# An antibody against an oxidative damage protection protein

An arginine projects from a helix of the oxidative damage protection protein of Acidobacteriota, where both chains of an antibody Fv meet it. Around it lie glutamates and a patch of hydrophobic side chains. All structures and binding outcomes here are computed predictions, not assay results.

Target: MNGATVACARCGRSGAPALAKAPVPGPLGVEIRARVCSECWAEWRSVEVMAINELRLNFMDPSAQDILAAEMRRFLGLDGAPGTEPEKNPDPR

Starting antibody: VH: QVQLVQSGAEVKKPGASVKVSCKASGYTFTDFAIHWVRQAPGQGLEWVGWIITKKGSGFYAQKFRGRVTMTRDTSISTAYMELSRLRSDDTAVYYCARRGDGPDNAGFAYWGRGTLVTVSS VL: QAVLTQPPSVSGAPGQRVTISCTGSSSNIGYGNDVHWYQQLPGTAPKLLIYGNNNRPSGVPDRFSGSKSGTSASLAITGLQAEDEADYYCQSLDSKYADKVFGGGTQLTVL

Structure prediction before any mutation:
Amino acid sequence: MNGATVACARCGRSGAPALAKAPVPGPLGVEIRARVCSECWAEWRSVEVMAINELRLNFMDPSAQDILAAEMRRFLGLDGAPGTEPEKNPDPR
Amino acid sequence: QVQLVQSGAEVKKPGASVKVSCKASGYTFTDFAIHWVRQAPGQGLEWVGWIITKKGSGFYAQKFRGRVTMTRDTSISTAYMELSRLRSDDTAVYYCARRGDGPDNAGFAYWGRGTLVTVSS
Amino acid sequence: QAVLTQPPSVSGAPGQRVTISCTGSSSNIGYGNDVHWYQQLPGTAPKLLIYGNNNRPSGVPDRFSGSKSGTSASLAITGLQAEDEADYYCQSLDSKYADKVFGGGTQLTVL
């Protein structure tokens, strides 16, 4: 869809270019398409292999997919309740 | 031989920012992430986050999101952690660390000596 | 406070065996994630002592050993020596948030 936009959870732009389709299967793909712009998704793809290598993920281990998904959520700004934002005033002192 | 050399101690007032450096040597800097771990006086270890050094992509613990930025300069093999809007409970030694070399070694095998950051009025 | 629970202190006499427990939850140790152990001598950076539950890096004596079962891990030190007096930390990965999580630390005193 040309001109489709999204309010991106990672970059914060309200009119960022949307993904044309869910980039992964299942509810996670629906969430990413709804909340992450195409540019921020491409940025995750560019670092994904490095994250796998740093965490030493072995996909014979049942936890590896969950760990990678958690790291992806953190990178994309999806790692909390819907509408997770950087702490605006974590300690006003 | 892998070494992580950190910048010197800092004294800051509440509300200020601090930027700690970690210069790596003895390995290919962009092949490994740099993690940051802090330790308040008399307290335990607390993970702050990590940076993918090849792309400069930072990943922050939820407690520090919005106040911490991790960067690097690949030309001098140096990682940085900047903490803003400092408060007295940010007083700690800040360590940089790297995982072990082996395929199974996700433990932090290499540590800097730490940088004491003191936040006081 | 700490995600992983350790006893605040343990003690032993030279030559004895001590153990230090590290209790997590179903989202970290109980999910199957590895446990690493660090020794911290006063005024120094932590040193990796055990990685991947039970592996010793080069230079760590075989009197240090680690194990993991269920939601808990344990560090054992046999033949206790005066230089073992230090703080010990366990560390794992929390699968829910991909955070590195530490135990609160255990102060080992050699009597």

HC and LC mark the antibody's heavy and light chains, and unprefixed residues are the target's. Numbering is sequential along each chain. Each mutant is made from, and compared with, the working design, the best so far.

## The helix bearing Glu71 and Arg74

LC Ala98, which rests against Ala70 and Glu71 and hydrogen-bonds to Arg74 through its backbone, changes to Asn. Following this mutation, the complex is predicted to be far less stable. No reliable pose emerges, and the site may lack room for a larger side chain.

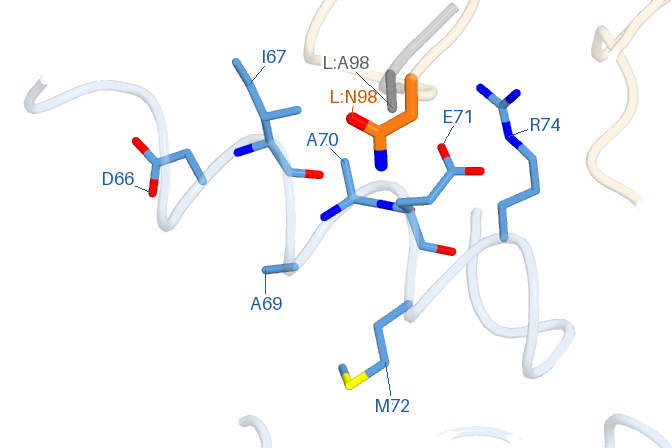
LC Ala98 (gray) to Asn (orange), overlaid on the earlier pose near the target's Ala70, Glu71 and Arg74 (blue). Each close-up shows one of several predicted models, with close polar atoms joined by dashes; the text counts only contacts that most of the models share.

HC Trp50, lying against Ala51, Glu54 and Glu71, changes to Tyr. The complex bearing this mutation is expected to be far tighter, and the mutant becomes the working design. The tyrosine still touches both glutamates and adds a hydrogen bond to Glu71, while HC Ile52 leaves Ala51. A smaller ring with a hydroxyl donor probably suits these acidic neighbours.

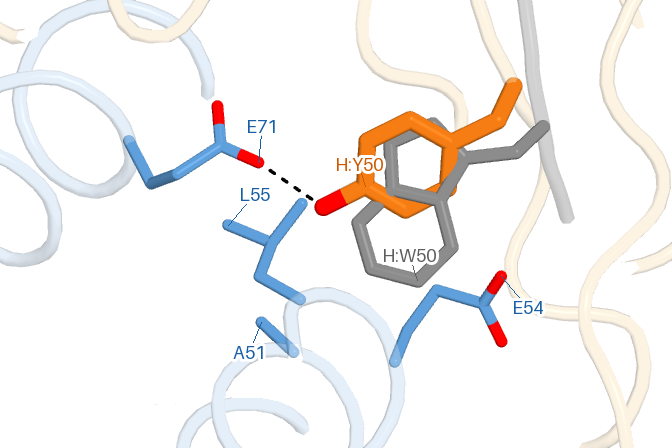
HC Trp50 to Tyr, with Ala51, Glu54, Leu55 and Glu71.

## Around Glu54 and Arg56

HC Ala33 to Lys is paired with LC Lys96 to Asp. The alanine touches Glu54 and gives it a backbone hydrogen bond, while LC Lys96 grazes Ala70. After these mutations, the antibody is predicted to bind far more loosely. It finds no convincing pose. Lysine may crowd Glu54 despite its complementary charge, though either mutation could be responsible.

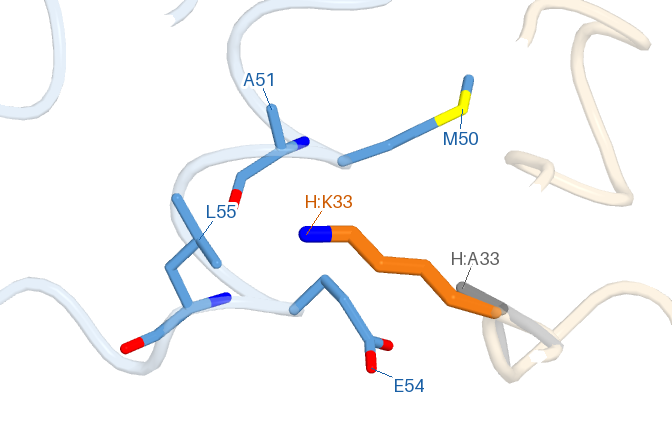
HC Ala33 to Lys, overlaid on the earlier pose near Met50, Ala51 and Glu54.

HC Phe59 to Tyr comes with HC Ala106 to Gly. The phenylalanine sits among Trp44, Val47, Glu71 and Phe75, and the alanine touches Arg56. Following both mutations, the computed complex is far less stable. Its geometry is uncertain. Burying a hydroxyl in a largely hydrophobic patch could be costly, but the effects are not separated.

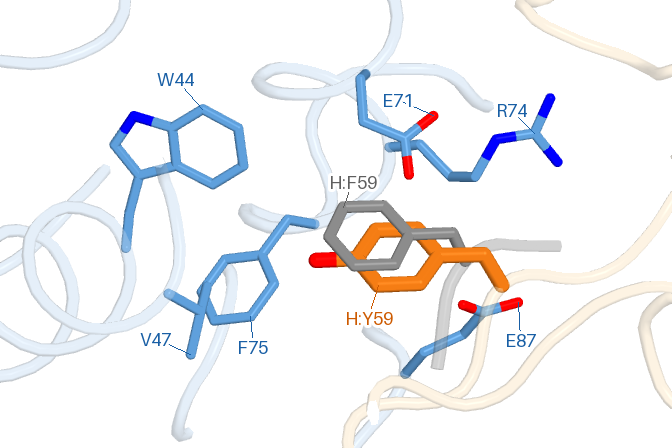
HC Phe59 to Tyr, with Trp44, Val47, Glu71 and Phe75.

HC Phe32, which only brushes Glu54, changes to Asn. The resulting complex is predicted to be about as tight as before, and the mutation is set aside. The asparagine makes no lasting contact. HC Gly102 gains a backbone hydrogen bond to Arg56, perhaps offsetting those lost from HC Ala33 to Glu54 and from LC Asn33 to Ser63.

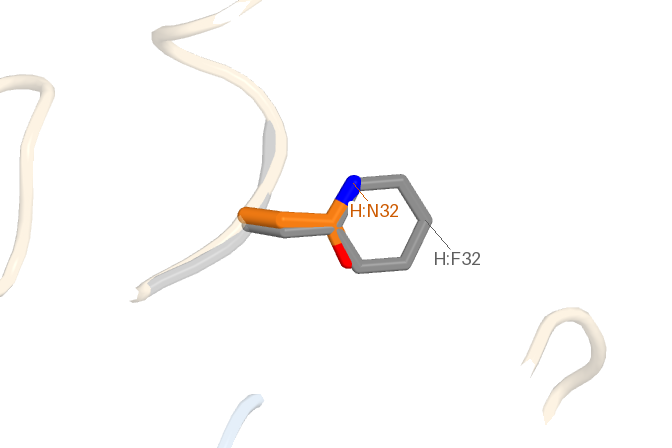
HC Phe32 to Asn, with the earlier antibody overlaid on the new pose and no target residue close enough to draw.

HC Tyr50 to Asn accompanies HC Pro103 to Tyr. HC Tyr50 touches Glu54 and hydrogen-bonds to Glu71, while the proline skims Arg56. After these mutations, the antibody is expected to bind far more loosely. No dependable pose shows why, but losing the ring between the glutamates and altering the proline's loop are both plausible causes.

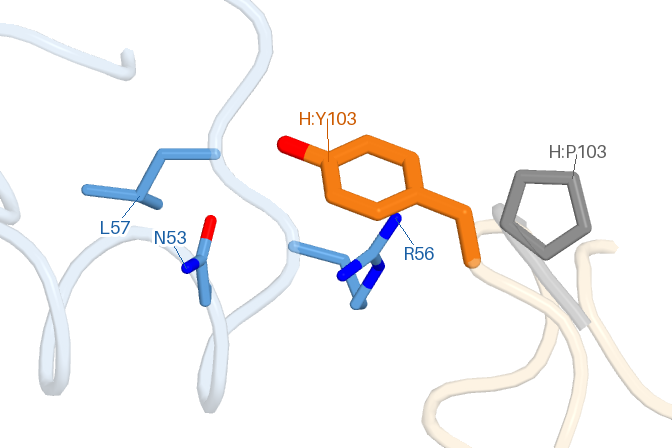
HC Pro103 to Tyr, overlaid on the earlier pose near Asn53, Arg56 and Leu57.

HC Pro103 to Asp, beside Arg56, is combined with LC Ala98 to Arg, where the alanine meets Glu71 and Arg74. Following these mutations, the modelled complex is far less stable. Each new charge has a potential partner nearby, yet no clear pose forms. Crowding at LC position 98 would fit both this result and the earlier one with asparagine.

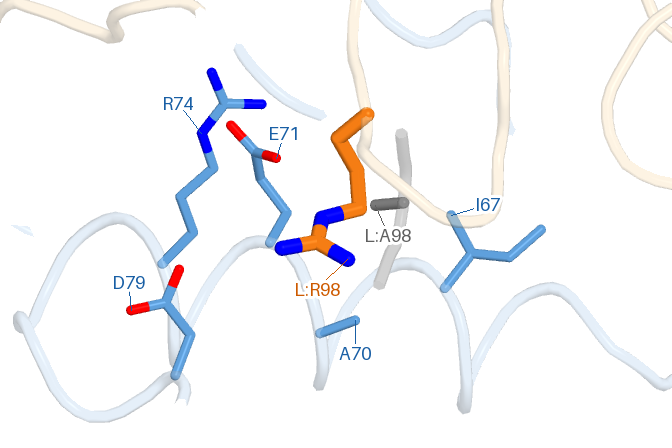
LC Ala98 to Arg, with Ile67, Ala70, Glu71 and Arg74.

## The rim at Ser63 and Asp66

HC Phe32 to Asn returns alongside LC Tyr31 to Ala. The phenylalanine grazes Glu54, while the tyrosine lies against Ser63 and Asp66 and hydrogen-bonds to the latter. The complex bearing both mutations is predicted to be tighter, and both enter the working design.

LC Ala31 scarcely reaches Ser63. HC Ile52 regains Ala51, HC Arg65 leans on Asp79 and the HC Gly102 backbone bonds to Arg56, while HC Ala33 loses its bond to Glu54 and HC Arg99 its packing against Arg56. Since HC Asn32 alone makes little difference, the gain probably depends on LC Ala31, although its contacts do not explain how.

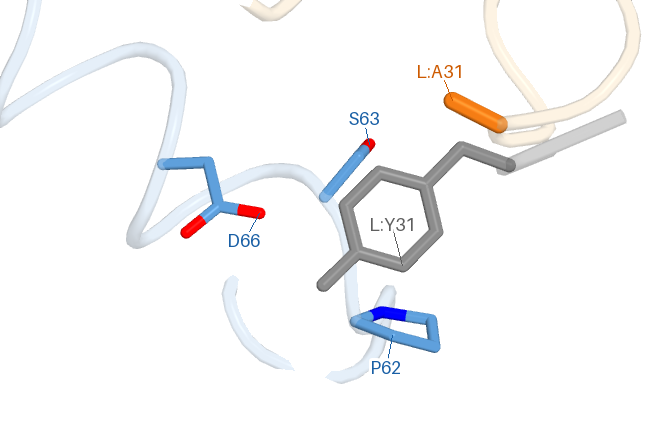
LC Tyr31 to Ala, with Pro62, Ser63 and Asp66.

## The helix from Trp44 to Glu54

HC Lys55 to Thr is paired with HC Arg99 to Tyr. The lysine lies along Ser46, Val47 and Met50, and the arginine forms a salt bridge with Glu54 near the like-charged Arg56. After these mutations, the antibody is predicted to bind more loosely.

The pose shifts. HC Thr55 keeps Val47 and Met50, HC Tyr99 touches Arg56 and bonds to the Glu54 backbone, and HC Ser57 and HC Phe59 leave Val47. The lost salt bridge and packing may outweigh any relief from repulsion.

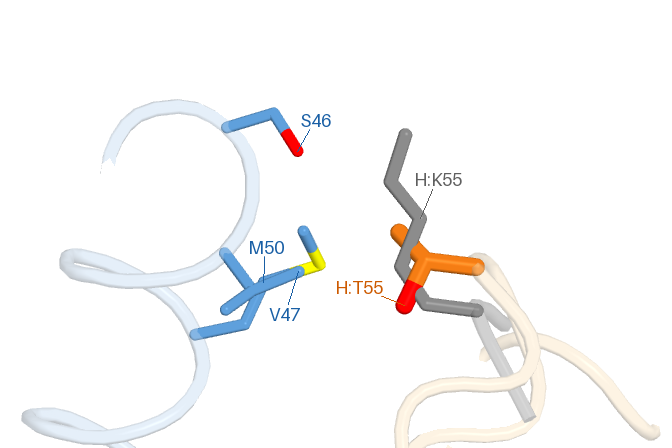
HC Lys55 to Thr, with Ser46, Val47 and Met50.

HC Ala33 to Gly comes with HC Phe59 to Tyr. The alanine touches Glu54, and the phenylalanine contacts Trp44, Val47, Glu71, Arg74 and Phe75. Following both mutations, the computed complex is far less stable. The glycine backbone bonds to Glu54, but the tyrosine loses Trp44 and Val47. Both mutants carrying HC Tyr59 fare poorly, suggesting that this patch disfavors the hydroxyl.

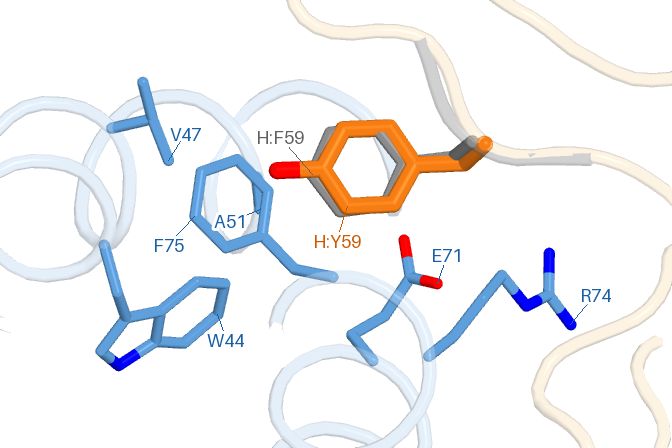
HC Phe59 to Tyr, with Trp44, Val47, Arg74 and Phe75.

HC Ala33 to Gly, against Glu54, is now combined with HC Asp31 to Asn, at a position without steady target contact. This complex is expected to be tighter, and the mutant becomes the working design. The glycine backbone again bonds to Glu54, HC Tyr50 reaches Leu55, and HC Asn31 stays clear of the target. Removing a methyl group may let the glutamate approach the main chain, although removing a negative charge could also contribute.

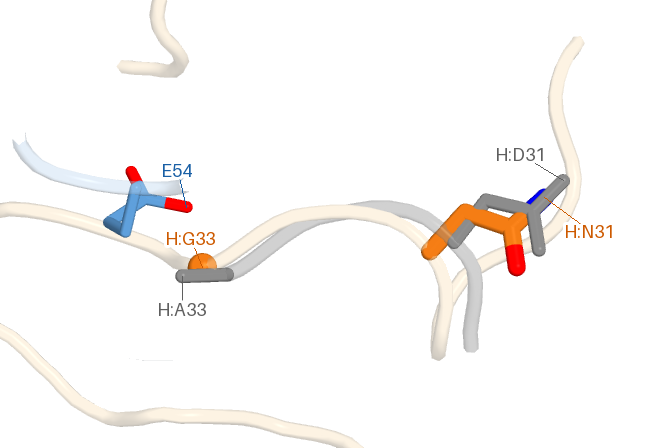
HC Ala33 to Gly and HC Asp31 to Asn, with Glu54.

HC Asn32 to Phe accompanies HC Gly102 to Asp. The asparagine just brushes Glu54, and the glycine backbone bonds to Arg56. After these mutations, the antibody is predicted to bind about as before, and neither is kept. The phenylalanine also only brushes Glu54, and the aspartate makes no lasting contact, so the glycine's bond appears dispensable.

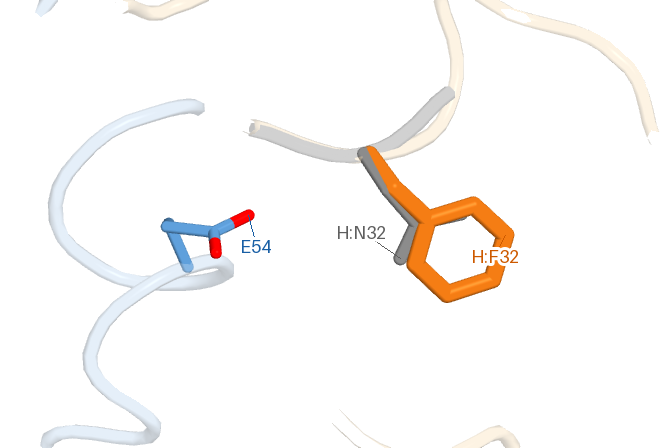
HC Asn32 to Phe, with Glu54.

## Arg74 and the hydrophobic surfaces

HC Phe59, seated among Trp44, Val47, Glu71, Arg74 and Phe75, changes to Gln. Following this mutation, the modelled complex is less stable. Glutamine hydrogen-bonds to the side chain and backbone of Glu71 but gives up Trp44 and Val47. Polar bonds apparently cannot repay the lost hydrophobic packing.

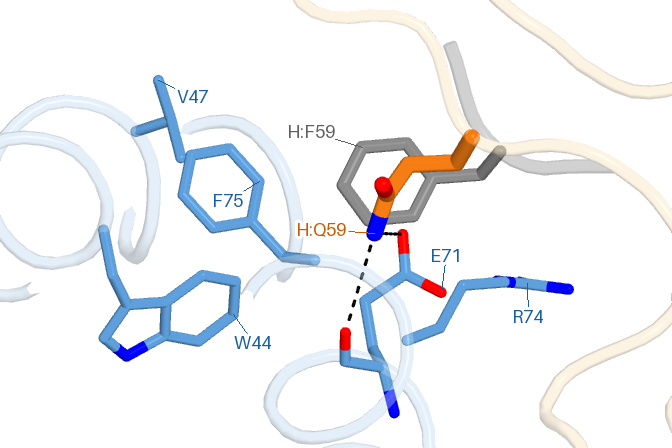
HC Phe59 to Gln, with Trp44, Val47, Glu71 and Phe75.

LC Asp99, the salt-bridge partner of Arg74, changes to Gln. The complex bearing this mutation is predicted to be far looser. The glutamine holds no steady contact, and the pose shifts: HC Tyr50 leaves Glu71, and the HC Tyr60 backbone releases Arg74. A new salt bridge from HC Asp104 to Arg56 does not compensate, suggesting that the original charge pair keeps neighbouring contacts aligned.

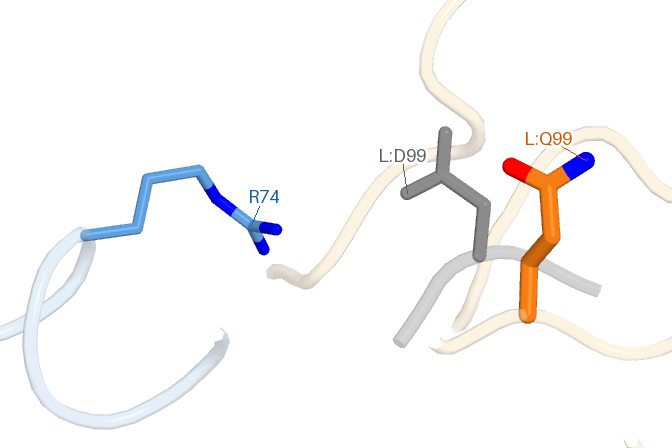
LC Asp99 to Gln, with Arg74.

LC Leu93, which rests on Ile67, changes to Ser. After this mutation, the antibody is expected to bind much as before, and the working design stands. Serine hardly reaches Ile67, so this hydrophobic contact probably contributes little.

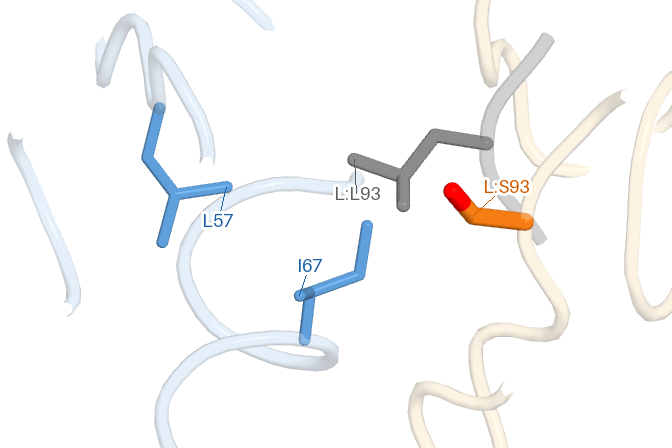
LC Leu93 to Ser, with Leu57 and Ile67.

HC Ile52 to Leu is paired with HC Ala106 to Gly. The isoleucine touches Met50 and Glu54, and the alanine touches Arg56. Following both mutations, the computed complex is about equally stable, and neither is kept. Leucine adds Ala51, glycine mostly withdraws from Arg56, and LC Asp34 forms a salt bridge with that arginine. HC Ser57 and HC Phe59 lose Val47, so gains and losses may cancel. Tolerance of HC Gly106 here further implicates HC Tyr59 in their earlier pairing.

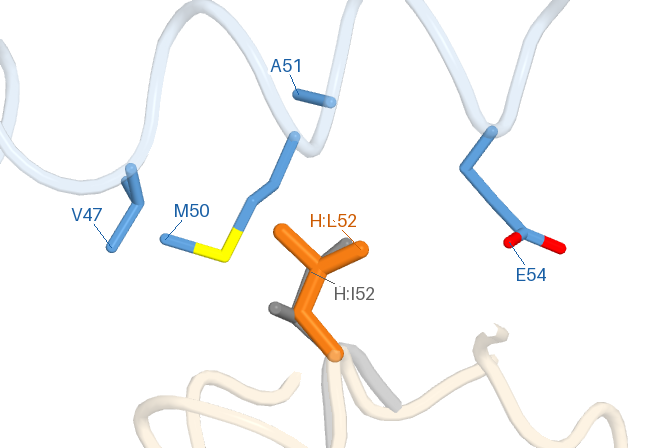
HC Ile52 to Leu, with Val47, Met50, Ala51 and Glu54.

HC Gly102 to Glu comes with LC Ala98 to Tyr. The glycine backbone bonds to Arg56, while the alanine touches Glu71 and bonds through its backbone to Arg74. The complex bearing both mutations is predicted to be far looser. No trustworthy pose emerges. Since an acid is tolerated at HC position 102 in another mutant, bulk at LC position 98 is the likelier cause.

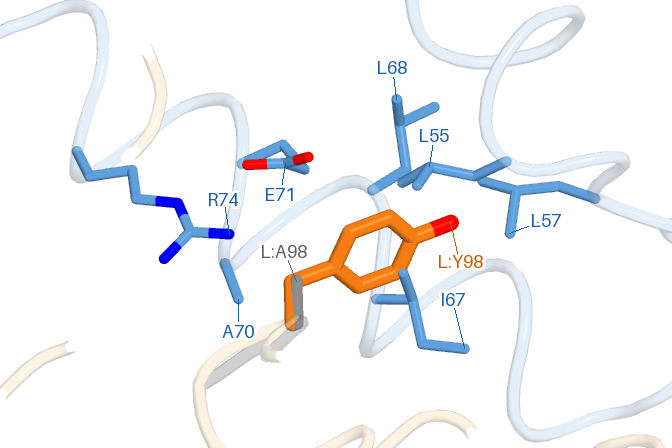
LC Ala98 to Tyr, overlaid on the earlier pose near Ile67, Ala70, Glu71 and Arg74.

## The whole interface

The best design carries HC Asp31 to Asn, HC Phe32 to Asn, HC Ala33 to Gly, HC Trp50 to Tyr and LC Tyr31 to Ala. It is predicted to bind far more tightly than the start, through a confidently modelled interface.

Final antibody: VH: QVQLVQSGAEVKKPGASVKVSCKASGYTFTNNGIHWVRQAPGQGLEWVGYIITKKGSGFYAQKFRGRVTMTRDTSISTAYMELSRLRSDDTAVYYCARRGDGPDNAGFAYWGRGTLVTVSS VL: QAVLTQPPSVSGAPGQRVTISCTGSSSNIGAGNDVHWYQQLPGTAPKLLIYGNNNRPSGVPDRFSGSKSGTSASLAITGLQAEDEADYYCQSLDSKYADKVFGGGTQLTVL

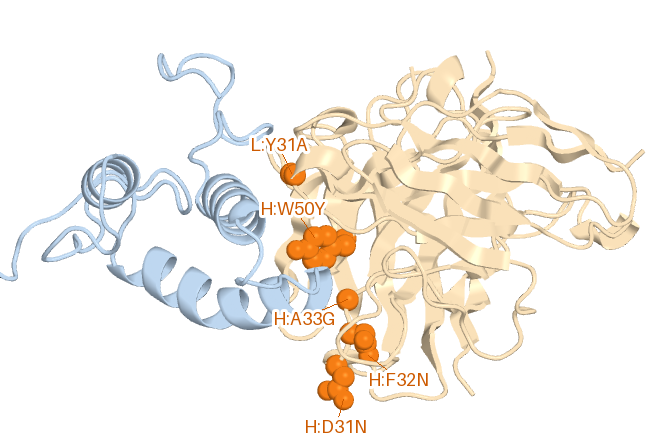
The final complex, with the target pale blue, the antibody pale orange and side chains that differ from the start as orange spheres.

The predictions favor a binder anchored on Arg74, Glu71 and Glu54. Arg74 calls for a carboxylate at LC position 99, beside a small residue at LC position 98. Glu71 suits the hydroxyl of HC Tyr50, and the patch around Trp44 and Phe75 prefers the plain aromatic ring of HC Phe59. Glu54 is met by hydrogen bonds from HC His35 and the HC Gly33 backbone, with HC Arg99 alongside. At the rim, alanine appears preferable to tyrosine at LC position 31, while HC position 32 and LC position 93 tolerate small polar residues.

The predictions disfavor neutralizing LC Asp99, enlarging LC Ala98 and adding polarity at HC position 59. Paired mutations also argue, less certainly, against a long side chain at HC position 33 and against replacing HC Tyr50 or HC Arg99.